# Substitutions in a minibinder against a pRiA4b Orf3-like protein

The target was the plasmid pRiA4b Orf3-like domain-containing protein from Bacillales.

Target sequence: MDRRERTGPVIYEFRITLRELEPSIYRDFRVSDRITLKKLHKIIQIVMGWEGYHLYEFKFGHFRYSIPDDEYFIPGIYLQDASKVKLSSLNLEPKDVLIYNYDFGDDWSHLLEVQHSYYSQGGKVIPECLKGEKACPPEDVGSVHGYQHFLDVISDPSNEEYEHLLAWSGGNFNPHFFDLDEVNRKLGKLR

Starting binder sequence: MKYSLREKFFIRKARRILRKYGVAKNREGFMRFLEKRNPNDYKQLKKILKRHPEFKEVLDEFFK

All structures and effects on binding were computed, and none was measured experimentally.

Trial 1. R6D+Y21F+G22S gave a large predicted loss of binding, and the starting binder remained the working design. In the binder's first helix, Arg6 had rested on target Phe104, while Tyr21 had lain against target Trp168 and made a backbone hydrogen bond to target His164. Binder Gly22, in the following loop, had only grazed that histidine. The variant could not be placed reliably on the target, so its new contacts were unknown.

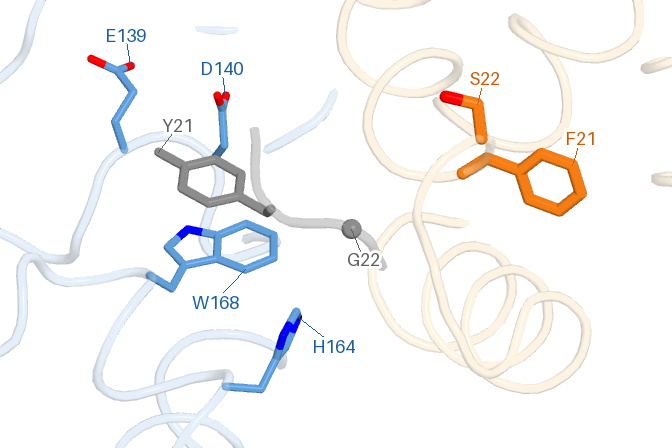
Y21F+G22S laid onto the earlier design's pose near target His164 and Trp168, with old side chains in gray, new ones in orange and target residues in blue. These views use one predicted model apiece and draw its polar contacts as dashes; the text follows the consensus of the predictions, so the two can differ.

Trial 2. With F9Q+Y21H, computed binding went down sharply. In the binder's first helix, Phe9 had contacted target Tyr53, His54 and Leu55, and the smaller, polar glutamine no longer reached the tyrosine. Binder His21 only brushed target His164 and Trp168, and binder Val23 also lost contact with that tryptophan. Reduced nonpolar contact at either site may have contributed.

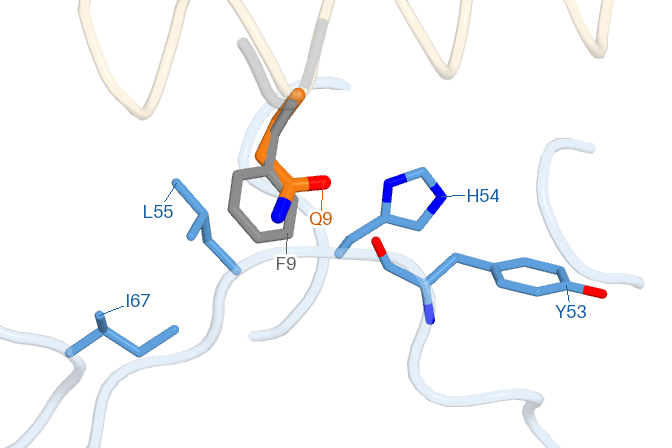
F9Q beside target Tyr53, His54, Leu55 and Ile67.

Trial 3. The F9M+R37S variant was predicted to bind far worse. Methionine replaced the aromatic ring of binder Phe9 with a flexible chain. Serine replaced Arg37 of the binder's second helix, which had hydrogen-bonded to target His149 and formed a salt bridge with target Glu161. A short, neutral side chain could not supply that bridge, but no dependable model of the complex emerged to show what took its place.

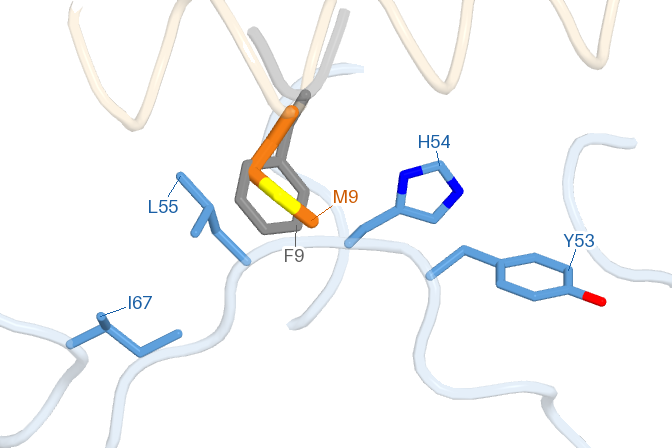
F9M with target Tyr53, His54, Leu55 and Ile67.

Trial 4. F10L+N38H was predicted to be harmless, leaving computed binding about the same, and was not carried forward. Neither phenylalanine nor leucine at position 10 of the binder's first helix touched the target consistently. At binder loop position 38, histidine preserved the asparagine's hydrogen bond to target Asp106 and added contact with target Gly142, which may explain the tolerance. Binder Lys20 replaced Val23 against target Trp168.

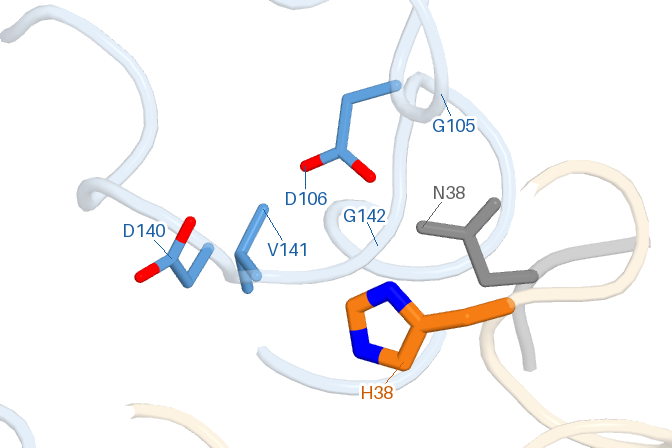
N38H near target Asp106, Asp140 and Gly142.

Trial 5. N40K+D41F was predicted to boost binding, and the variant became the working design. In the binder's third helix, Asp41 had held a negative charge close to target Asp106; phenylalanine removed that charge and settled against target Gly105. Binder Lys40 exchanged the asparagine's hydrogen bond to the target Gly105 backbone for a salt bridge with target Asp107, and binder Lys13 gained one with target Asp140. Better charge matching with this acidic loop was a plausible cause, although the two substitutions were not separated.

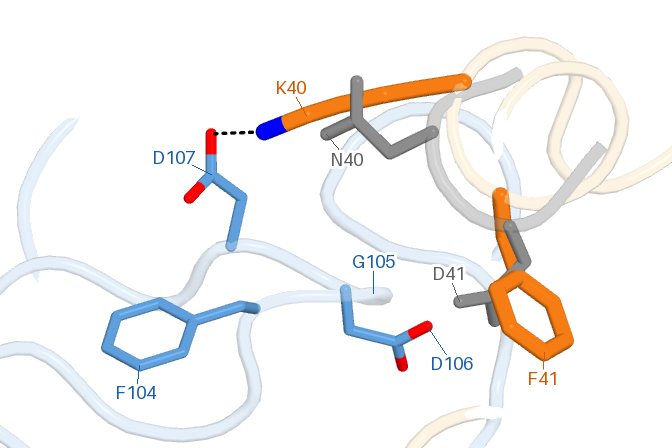
N40K+D41F alongside target Phe104, Gly105, Asp106 and Asp107.

Trial 6. K13R+R16Q was predicted to be very harmful. In the binder's first helix, Lys13 had formed salt bridges with target Asp103, Asp106 and Asp140, while Arg16 had paired with target Asp140 and leaned on target Tyr53. The variant's position on the target was uncertain. Arginine's broad guanidinium group may have fitted the aspartate cluster poorly, and glutamine removed a positive charge beside it.

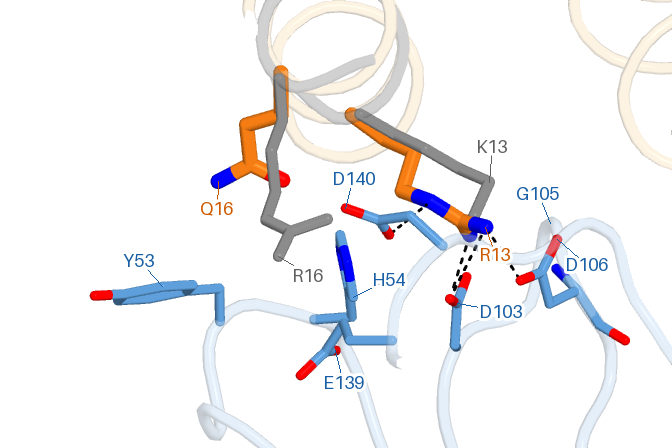
K13R+R16Q among target Tyr53, Asp103, Asp106 and Asp140.

Trial 7. F9Q+N38H brought a large predicted loss. Binder Gln9 stayed against target His54 and Leu55 and added a hydrogen bond to the histidine. Binder His38 still touched target Gly142 but lacked the hydrogen bonds that asparagine had made to target Asp106 and the Gly105 backbone. Their loss may have mattered, since histidine had kept the bond to target Asp106 when it was tolerated in trial 4.

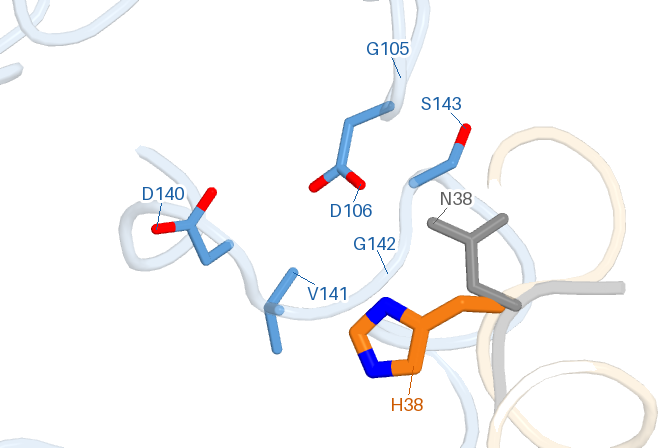
N38H with target Gly105, Asp106 and Gly142.

Trial 8. K13R+F41S was predicted to diminish binding greatly. It altered the binder lysine held in the target's aspartate cluster and removed the ring that had covered target Gly105, and no reliable bound arrangement was found. The shared outcome with trial 6 suggested that positive charge alone was insufficient at binder position 13, though arginine was never tested by itself.

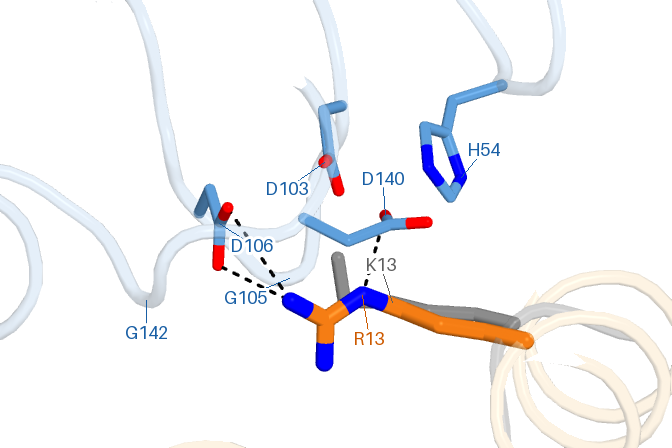
K13R amid target His54, Asp103, Asp106 and Asp140.

Trial 9. R6M+G22Y sent computed binding down. Binder Met6 lay against target Phe104 as arginine had, and binder Tyr22 made only marginal contact with target His164, where glycine had made no lasting contact. These changes did not explain the result, although the binder had given up a positive charge near an acidic surface and a flexible loop residue.

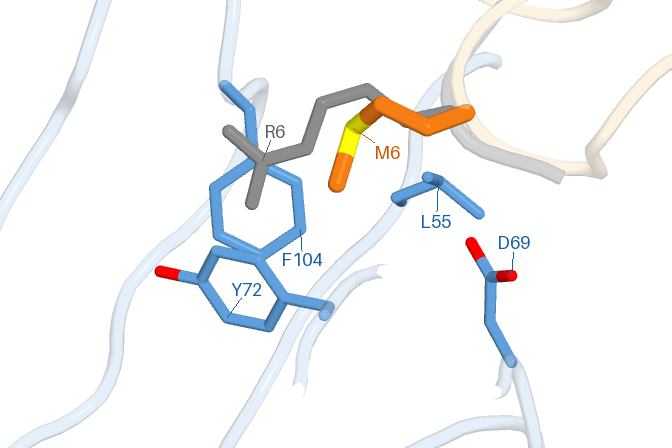
R6M near target Leu55, Asp69, Tyr72 and Phe104.

Trial 10. F9Q+F10L+Q44K produced a predicted gain, and all three substitutions entered the working design. Binder Gln9 retained contact with target His54 and Leu55 and, unlike phenylalanine, hydrogen-bonded to target His54, Asp103 and the Phe104 backbone. Binder Leu10 only skimmed target Phe104 and Gly105, on which the larger ring had rested. In the binder's third helix, Lys44 turned the glutamine's glancing contact into a hydrogen bond to the target Phe104 backbone and a salt bridge with target Asp107. Binder Arg6 also gained a salt bridge with target Glu57. This fuller polar network may explain why F9Q fared differently here than in trials 2 and 7, but no single substitution could be credited.

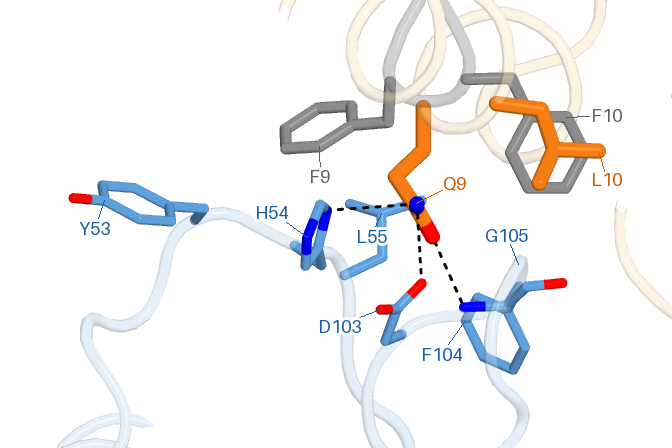
F9Q+F10L facing target His54, Leu55, Asp103, Phe104 and Gly105.

Trial 11. The R6M+K44A variant was predicted to bind worse. Binder Met6 kept contact with target Phe104 but could not pair with target Glu57, and binder Ala44 lost the lysine's bonds to target Asp107 and the Phe104 backbone. Each substitution removed a salt bridge, so either or both could have been responsible.

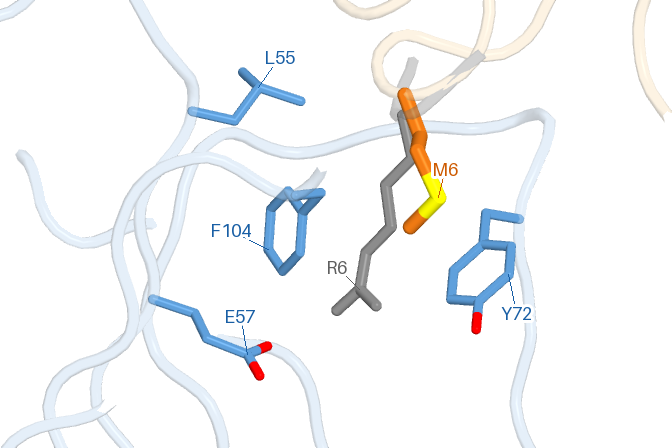
R6M beside target Leu55, Glu57, Tyr72 and Phe104.

Trial 12. After N38Y+F41W, computed binding went down steeply. Binder Tyr38 lay against target Val141 and Gly142 but lacked the asparagine's hydrogen bond to target Asp106. Binder Trp41, despite its size, made less contact with target Gly105 than phenylalanine had. The larger rings may have been too bulky to sit closely against these target loops.

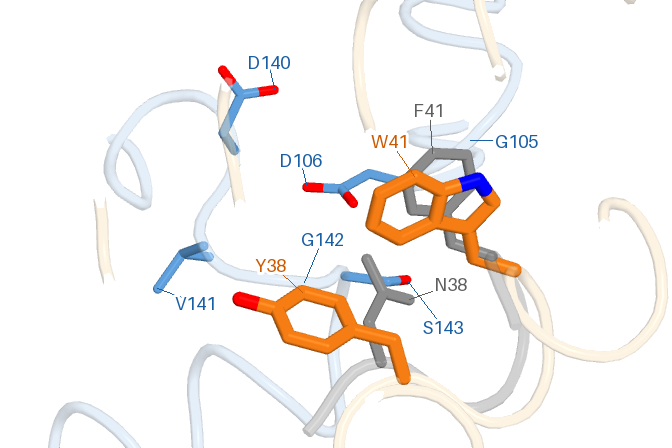
N38Y+F41W near target Gly105, Asp106, Val141 and Gly142.

Trial 13. K13N+K20M led to a large predicted loss. The salt bridges from binder Lys13 to target Asp103, Asp106 and Asp140 gave way to a hydrogen bond from the shorter, neutral asparagine to target Asp103. Further along the first helix, binder Met20 preserved the lysine's contact with target Trp168 and added a backbone hydrogen bond to target His164. Leaving the aspartates without their countercharge seemed the likelier cause, though the hydrogen bonds of binder Gln9 were also rearranged.

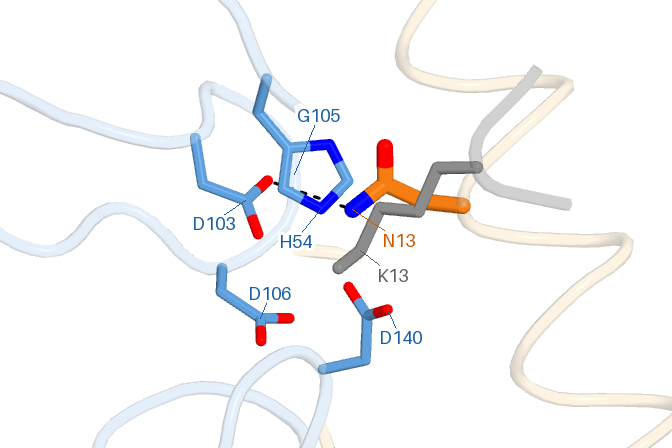
K13N with target Asp103, Asp106 and Asp140.

Trial 14. L5F+R16I was predicted to diminish binding severely. In the binder's first helix, Leu5 had contacted target Ile67 and Asp69, whereas phenylalanine met target Leu55, Asp69, Tyr72 and Phe104. Binder Ile16 touched target His54, where arginine had rested on target Tyr53. New salt bridges appeared near the binder's N-terminus, but binder Gln9 lost its hydrogen bonds to target His54 and Asp103, suggesting that the helix had shifted at the expense of its central contacts.

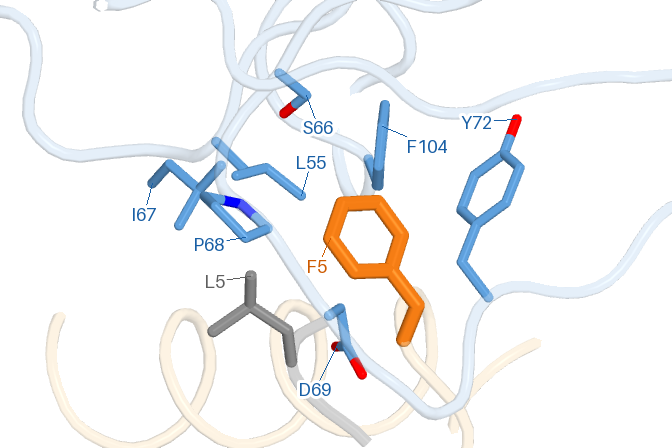
L5F among target Leu55, Ile67, Asp69, Tyr72 and Phe104.

Trial 15. Y21H+K40N was predicted to be helpful and was taken into the working design. Binder His21, like tyrosine, lay against target Trp168 and hydrogen-bonded to it, a closer engagement than histidine had achieved in trial 2. Binder Lys40 had by now only grazed target Glu20 and Asp107, and the restored asparagine made no persistent contact. The contacts offered no clear reason for the improvement.

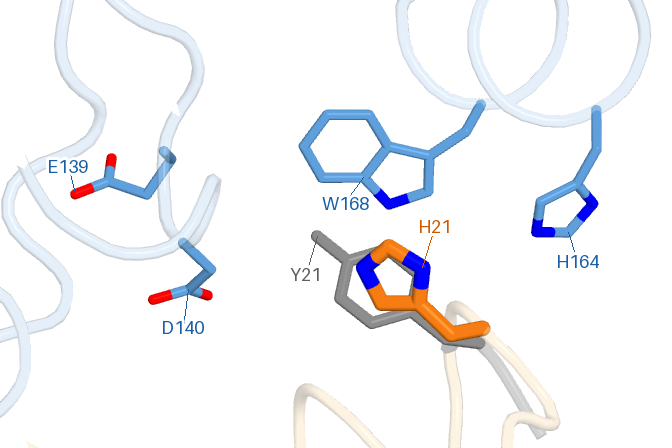
Y21H beside target His164 and Trp168.

The design from trial 15 was the best overall and was predicted to bind far better than the starting binder, from which it differed by F9Q+F10L+Y21H+D41F+Q44K.

Final binder sequence: MKYSLREKQLIRKARRILRKHGVAKNREGFMRFLEKRNPNFYKKLKKILKRHPEFKEVLDEFFK

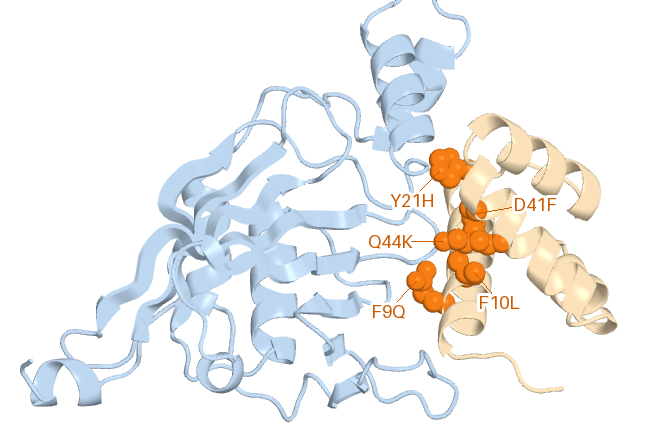
The whole final complex, with the target in pale blue, the binder in pale orange and side chains that differ from the start as orange spheres.

Taken together, the predictions favored a binder that met the target's acidic loops with well-placed positive charges and hydrogen-bonding groups. Because substitutions were always combined, each positional preference remained an inference. The strongest case was for lysine at binder position 13, among target Asp103, Asp106 and Asp140. Long basic side chains were also favored at binder Arg6, Arg37 and Lys44, opposite target Glu57, Glu161 and Asp107, respectively. Binder position 38 suited a compact hydrogen-bond donor to target Asp106, while binder Gln9 was favored only alongside Leu10 and Lys44, where it bonded to target His54, Asp103 and the Phe104 backbone.

Around this polar center, the predictions favored binder Leu5 against target Leu55 and Ile67, binder Arg16 against target Tyr53, and the uncharged binder Phe41 over target Gly105. Binder position 21 suited a ring able to hydrogen-bond to target Trp168. The predictions disfavored acidic side chains at binder positions 6 and 41, bulkier rings at binder positions 5, 38 and 41, and both tested replacements of binder Lys13, even the one that preserved its charge.